Researcher: The site on the anti-sigma regulatory factor from Embleya hyalina poses a mixed chemical problem: a strand edge offers backbone hydrogen bonds, while the adjoining helix is largely nonpolar. What should a 63-residue minibinder put against each?

Target: MARRLLVGAMETAGVDREIAMEIGLALSEACANVVEHARGGPYSEYQIRAGITGDCCRVEIIDGGPGFPVERLRGLSAMAGPGAENGRGLMLIRAMTDHVQLSNHPRRGAVLRFEKTLRWRKDALVPVS

Starting binder: MEEEKRKVRMEIELEAKEGKLSELVSKLARFFSREKEEYGDDFPYFVIKEKGNTVLPTLPFRD

The predicted pose of the binder on its target:
Amino acid sequence: MARRLLVGAMETAGVDREIAMEIGLALSEACANVVEHARGGPYSEYQIRAGITGDCCRVEIIDGGPGFPVERLRGLSAMAGPGAENGRGLMLIRAMTDHVQLSNHPRRGAVLRFEKTLRWRKDALVPVS
Amino acid sequence: MEEEKRKVRMEIELEAKEGKLSELVSKLARFFSREKEEYGDDFPYFVIKEKGNTVLPTLPFRD
Repeated sequence: MARRLLVGAMETAGVDREIAMEIGLALSEACANVVEHARGGPYSEYQIRAGITGDCCRVEIIDGGPGFPVERLRGLSAMAGPGAENGRGLMLIRAMTDHVQLSNHPRRGAVLRFEKTLRWRKDALVPVS
Repeated sequence: MEEEKRKVRMEIELEAKEGKLSELVSKLARFFSREKEEYGDDFPYFVIKEKGNTVLPTLPFRD
């Protein structure tokens, strides 16, 4: 659901379809990563925030639970090769985006953030930088 | 299905080109209205903001 809404909004604003679809795929993997690893609990709500500033889309997935385990935060930079199942989703996000970061926030809990440079159609309704 | 479904809140912030805010909001409203009809009660809570101000959902009287 969230992937379809974000992709549709970006296409409506004038983002190139291929870029919007890559952001949508990254969003799906990011949500799965947060739900699986952030330990937010079965009743908690999680939040998706997406923003466009200039040519950059920034997306945050925020889980208000206890946060990612510390080893998860360290593992992002020390991911094993292609056979590592724990890192597969993050590798997909990295492949489709310019930057991905996992962090724990004192009040917000687990935060997964990714950023991607946009390409615009000629009929875009949002400013380009 | 015994496991709880986690709910999501969605916020999207955009800034329209000068003079294009009404067109942007209209197109987004039309898109989200169609999606809401398709998904009904499964449609997530969402907010669209422009320059920090909520522009969707609006409270229009129009159909």

Modeller: All structures and binding outcomes here are computed, not measured. The binder's first strand pairs with target residues 46 to 52, its helix lies against the target's first helix, and the connecting loop meets the target's tail around L125. Each round mutates the best design so far.

Researcher: Would L14R outcompete the starting design?

Modeller: No, it is predicted to lose badly. Binder L14 rests against target I52, and with arginine no reliable complex emerges. A charge probably suits this nonpolar spot poorly.

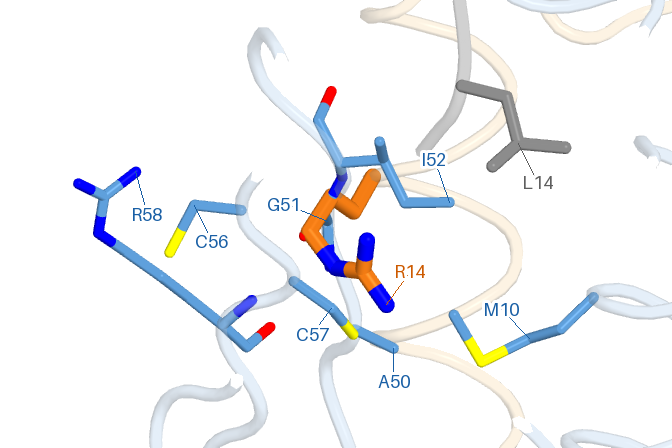
L14R overlaid on the earlier pose near target I52, with the old side chain gray, the new orange and target residues blue. Throughout, dashed lines are the polar contacts of just the one model drawn; only those that persist from model to model count as bonds in the text.

Researcher: Suppose E23T and L24N are present. Is the binder poorer?

Modeller: Yes, by prediction. Both original side chains touch target L125, and neither replacement does. N24 hydrogen-bonds to the backbone of target A13, apparently too little compensation.

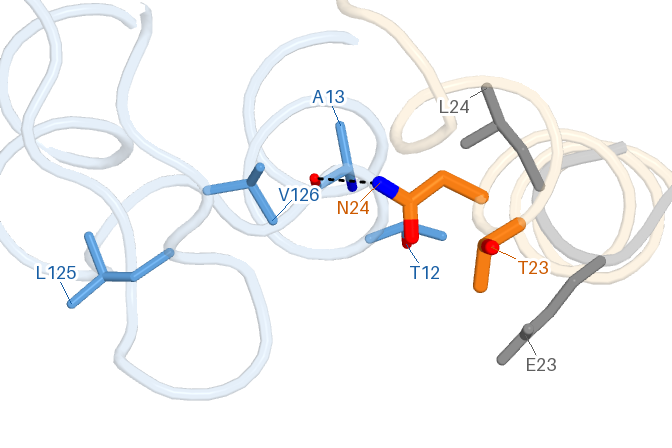
E23T and L24N beside target A13 and L125.

Researcher: Rank A16W against the starting design.

Modeller: The starting design is predicted to bind more strongly. Tryptophan lies against target L125 and P127, which alanine only grazes, but binder K17 loses its hydrogen bonds to target A124 and L125. The bulk may displace the loop.

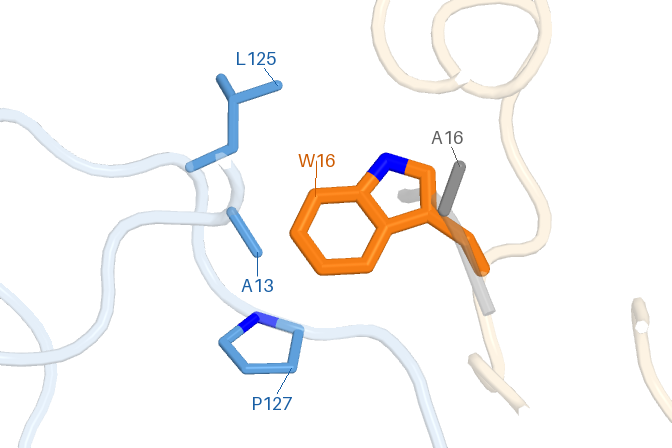
A16W beside target L125 and P127.

Researcher: Claim: F31K makes a better binder. Agree?

Modeller: Disagree; the prediction is about equal. Lysine gives up the ring's packing on target L5 and G8, while binder F46 and F32 pick up those contacts, perhaps compensating.

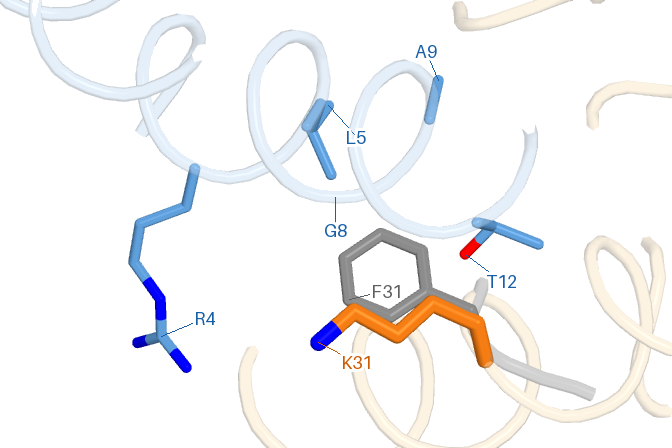
F31K beside target L5, G8 and T12.

Researcher: Do R9K and F31E together improve affinity?

Modeller: No, predicted affinity is steady. K9 loses the salt bridge to target E45 but still touches it and keeps the strand pairing. E31 only skims the target helix, so the ring again looks dispensable.

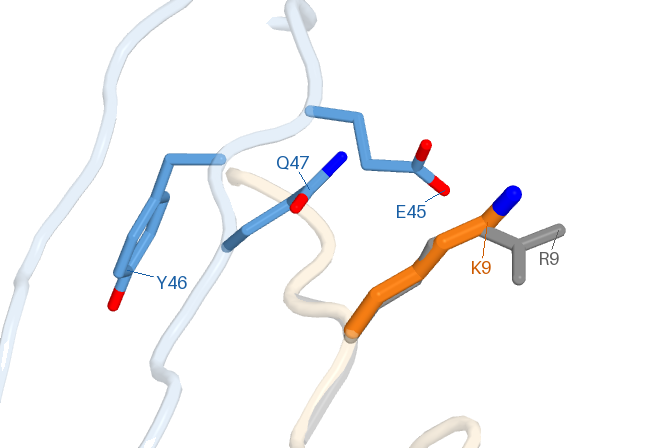
R9K beside target E45, Y46 and Q47.

Researcher: Would E11W with L14I outcompete the starting design?

Modeller: Plausibly not; they are modelled as evenly matched. W11 keeps the backbone bonds and adds packing on target Q47 and R49, while I14 loosens contact with target I52. A gain and a loss could be cancelling.

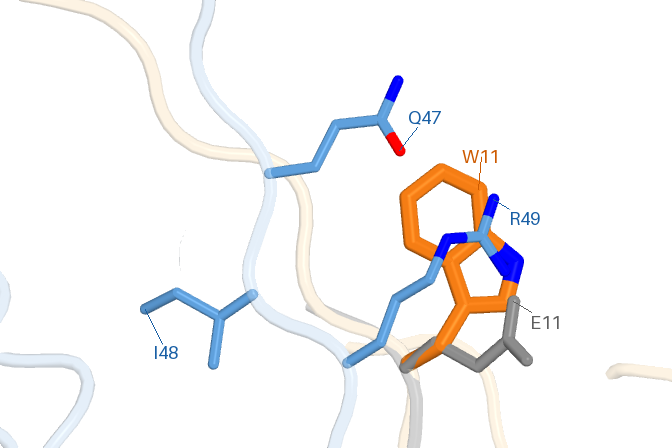
E11W beside target Q47, I48 and R49.

Researcher: Suppose we have I12E and L24I. Is binding poorer?

Modeller: Yes, far poorer in the prediction, with no dependable placement. Binder I12 normally meets target L6, and L24 meets target A13 and L125. Burying glutamate is the likelier trouble, though the mutations are not separated.

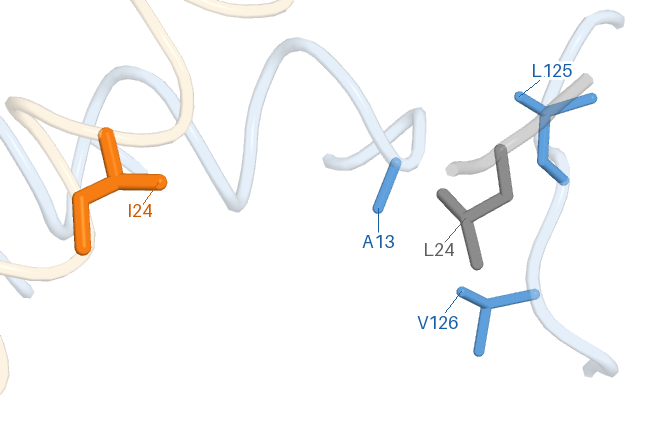
L24I overlaid on the earlier pose near target A13 and L125.

Researcher: How does K17L with L24F rank?

Modeller: Below the starting design in predicted strength. F24 adds contact with target T12, but L17 loses lysine's hydrogen bond to the backbone of target A124. Leucine's side chain cannot donate one, which may matter.

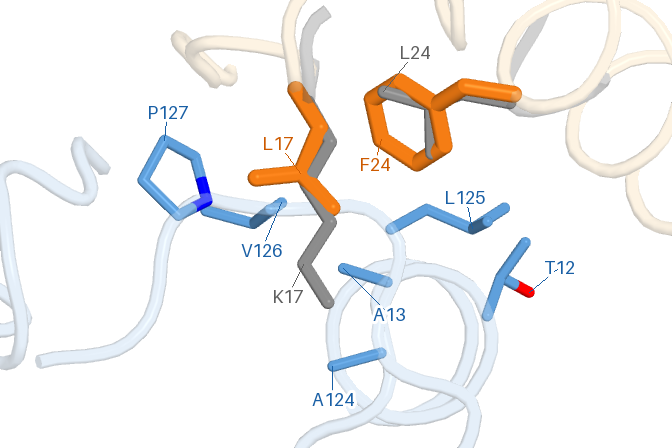
K17L and L24F beside target T12, A13, A124 and L125.

Researcher: Claim: A16L with K17R binds better. Agree?

Modeller: Disagree; it is expected to bind worse. L16 finds no lasting contact, and R17 merely brushes target P127 and V128, abandoning A124 and L125. Keeping the positive charge seems insufficient in this pair.

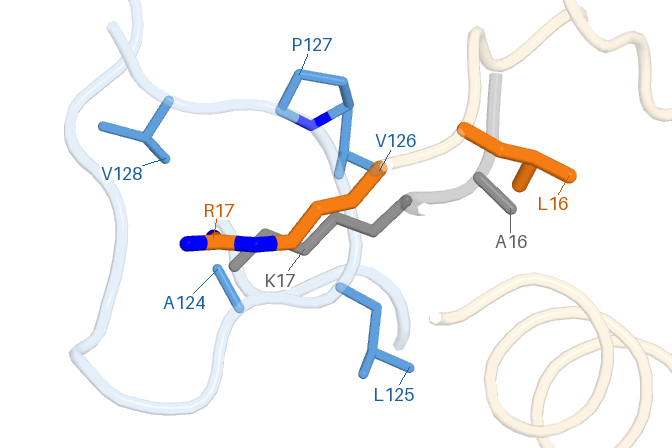
A16L and K17R near target residues A124 to V128.

Researcher: Do M10E and E15M improve affinity?

Modeller: No, predicted affinity drops sharply, and the binder's position becomes uncertain. Binder M10 nestles among target A2, L5, L6 and I48, while E15 touches target P127. A carboxylate in that oily cluster is the main suspect, though either mutation could contribute.

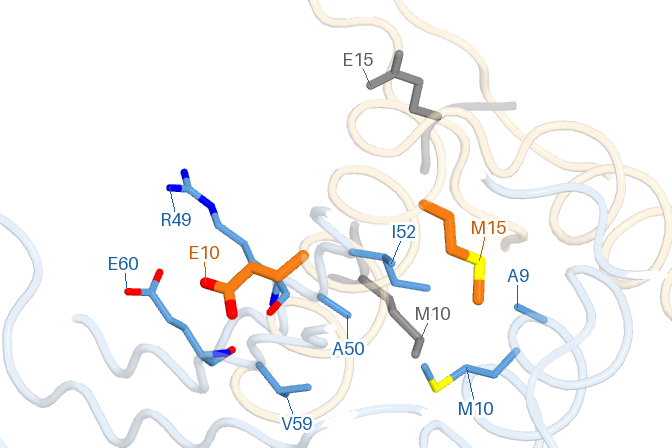
M10E and E15M overlaid on the earlier pose near target A9, A50 and I52.

Researcher: Would Y39L with F46Y outcompete the starting design?

Modeller: Yes, it is predicted to, and it becomes the best design so far. L39 keeps contact with target M1 but loses tyrosine's packing and hydrogen bond with target R4. Binder position 46 has no stable target contact either way. Binder E11 gains a salt bridge to target R49, but so it does in several losing variants, leaving the improvement unexplained.

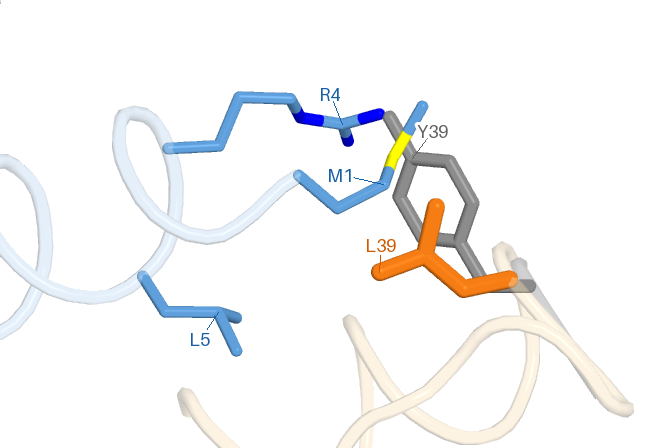
Y39L beside target M1, R4 and L5.

Researcher: Suppose K17M is added to that. Is the binder poorer?

Modeller: Yes, according to the prediction. Methionine still lies along target L125 to P127 but loses the hydrogen bond to A124. This lone mutation suggests that lysine's amino group earns its place.

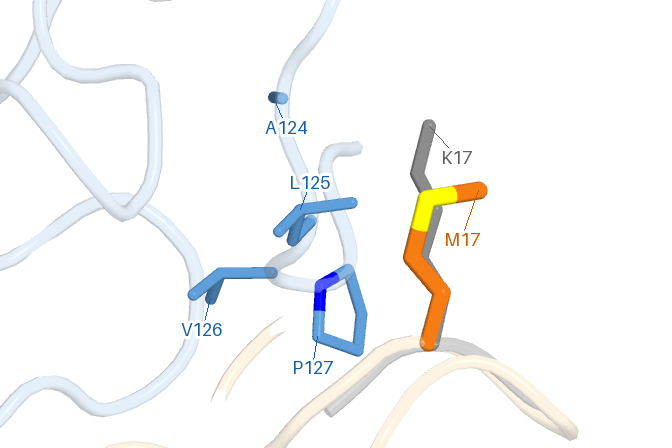
K17M beside target residues A124 to P127.

Researcher: Rank E13L against the best design so far.

Modeller: The variant is predicted to be far stronger, and it is carried forward. Both residues make the same backbone bonds to target A50 and I52. Elsewhere, binder I12 gains packing on target A50, L39 on target R4, and F61 on target M1. Leucine favors strands more than glutamate and may settle the pairing, though its own contacts do not explain the gain.

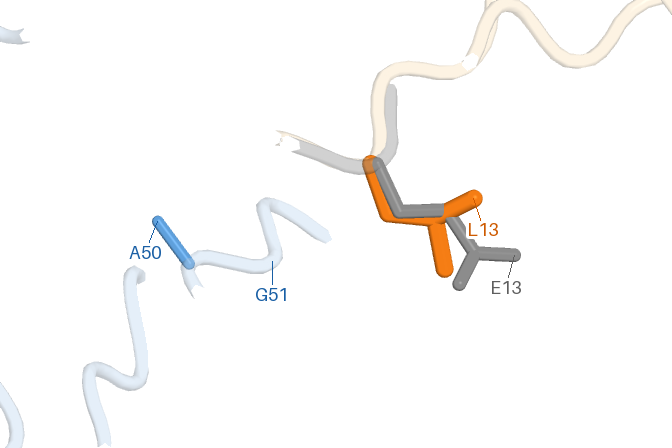
E13L beside target A50 and G51.

Researcher: Claim: R6S with D63N binds better. Agree?

Modeller: Disagree; computed binding is worse. S6 still touches target Y46 but loses arginine's hydrogen bonds to target S44. Binder residue 63 trades its hold on target M1 for a hydrogen bond to target Y46. Either loss could be responsible.

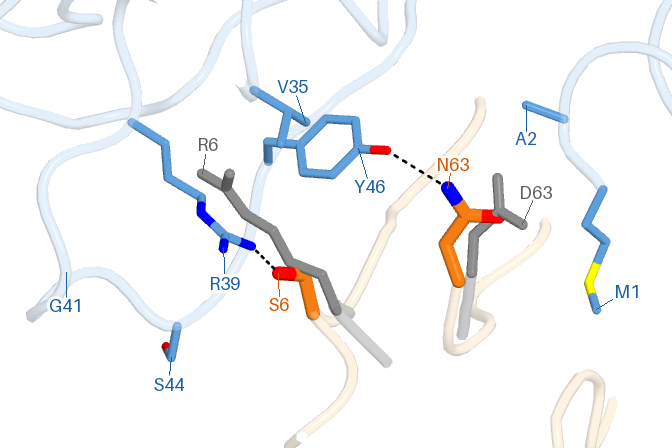
R6S and D63N near target M1, S44 and Y46.

Researcher: Do A16T and E35Q improve affinity?

Modeller: No, predicted affinity falls steeply, with no trustworthy complex. Binder E35 forms a salt bridge with target R4, which neutral glutamine cannot do. Threonine might also disturb the loop beside target L125, so the cause stays open.

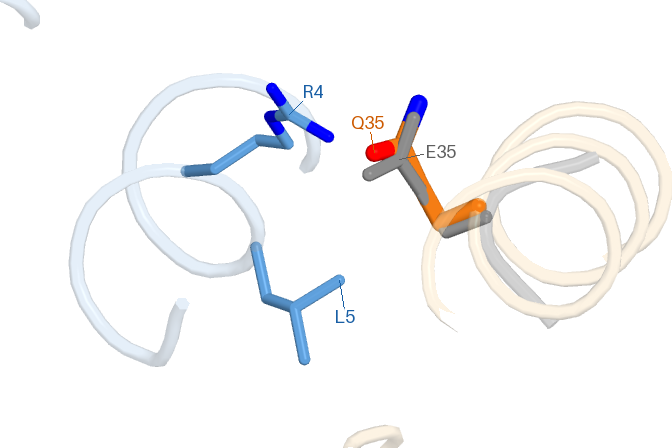
E35Q beside target R4 and L5.

Researcher: Would R9L outcompete the best design so far?

Modeller: No, it is predicted to lose heavily, without settling into a credible pose. Binder R9 lies against target E45 and pairs with target Y46 and I48. Since lysine is tolerated in an earlier pair, a long, positive side chain probably suits this acidic neighbor.

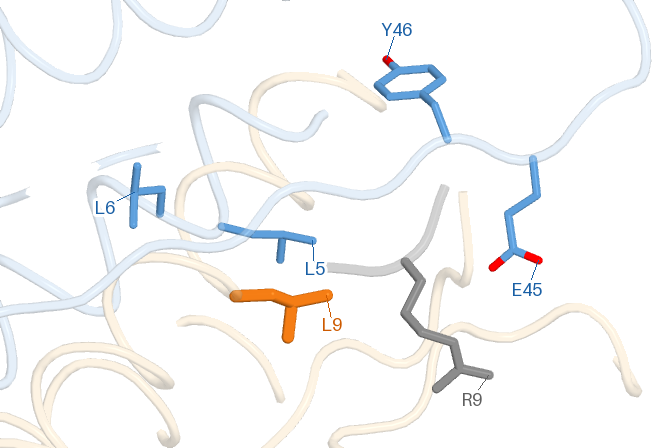
R9L overlaid on the earlier pose near target E45 and Y46.

Researcher: Suppose R6S comes alone. Is binding poorer?

Modeller: Yes, it is modelled as poorer. The hydrogen bonds to target S44 vanish again, presumably because serine is too short. This mutation costs something even without D63N.

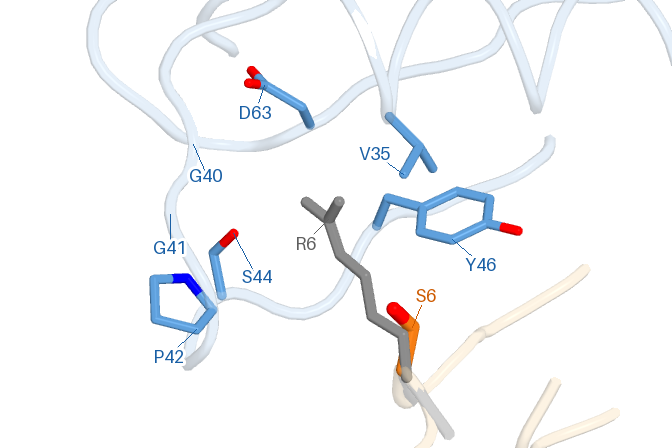
R6S near target S44 and Y46.

Researcher: How does L24W with F61Y rank?

Modeller: The best design so far is predicted to be much stronger. W24 leaves target L125 for W120, and Y61 loses phenylalanine's packing on target M1, A2 and L5. Excess bulk at one site and an added hydroxyl at the other could both hurt.

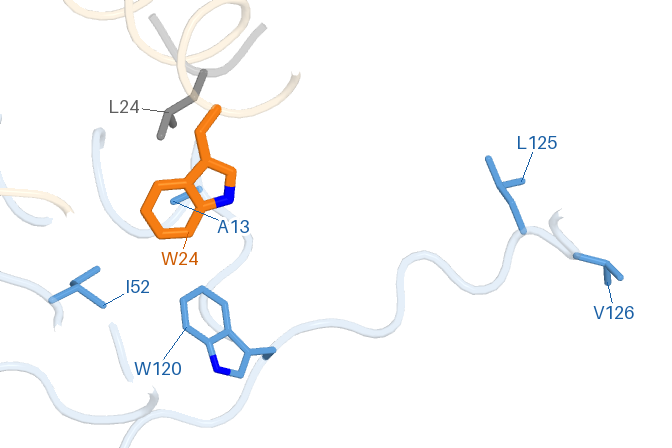
L24W near target A13, W120 and L125.

Researcher: Claim: F32H makes a better binder. Agree?

Modeller: Disagree; it is predicted to bind far worse. Phenylalanine sits against target A9, whereas histidine only grazes target L5, and binder F31 and E35 lose their contact with L5. A polar ring probably fits this nonpolar face badly.

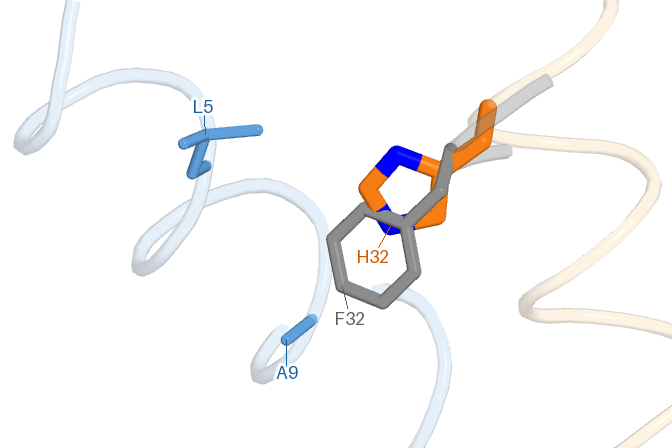
F32H beside target L5 and A9.

Researcher: Which design is best overall?

Modeller: The one carrying E13L, Y39L and F46Y, predicted to bind far better than the start, with a confidently modelled interface.

Final binder: MEEEKRKVRMEILLEAKEGKLSELVSKLARFFSREKEELGDDFPYYVIKEKGNTVLPTLPFRD

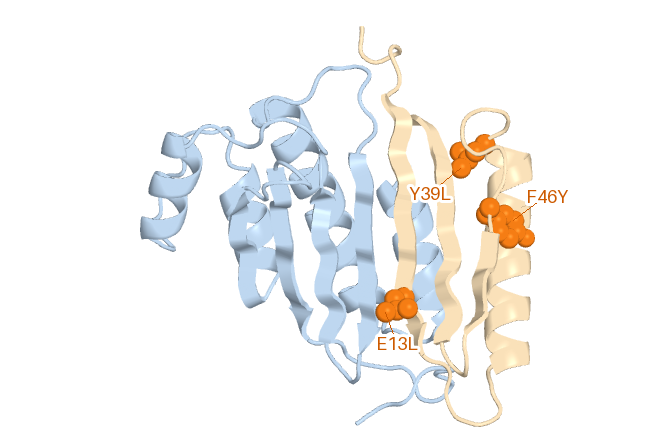
The final complex, with the target pale blue, the binder pale orange and the mutated side chains as orange spheres.

Researcher: What does this target want from a binder?

Modeller: The predictions favor a strand paired along target Y46 to I52, with nonpolar side chains at binder positions 10, 12 and 14, and leucine rather than glutamate at 13. Against the target's first helix they favor F32, along with L24 and F61, though those two are changed only in pairs. L39 and Y46 in the binder help as a pair.

Around that core, they favor polar residues with reach: binder R6 for target S44, arginine or lysine at 9 for target E45, K17 for the backbone of target A124 and, less certainly, E35 for target R4. Binder position 31 accepts either charge, and 11 appears to accept bulk. Avoid charges in the nonpolar core, histidine at 32, and larger residues at 16, where extra packing can come at the cost of the loop's hydrogen bonds.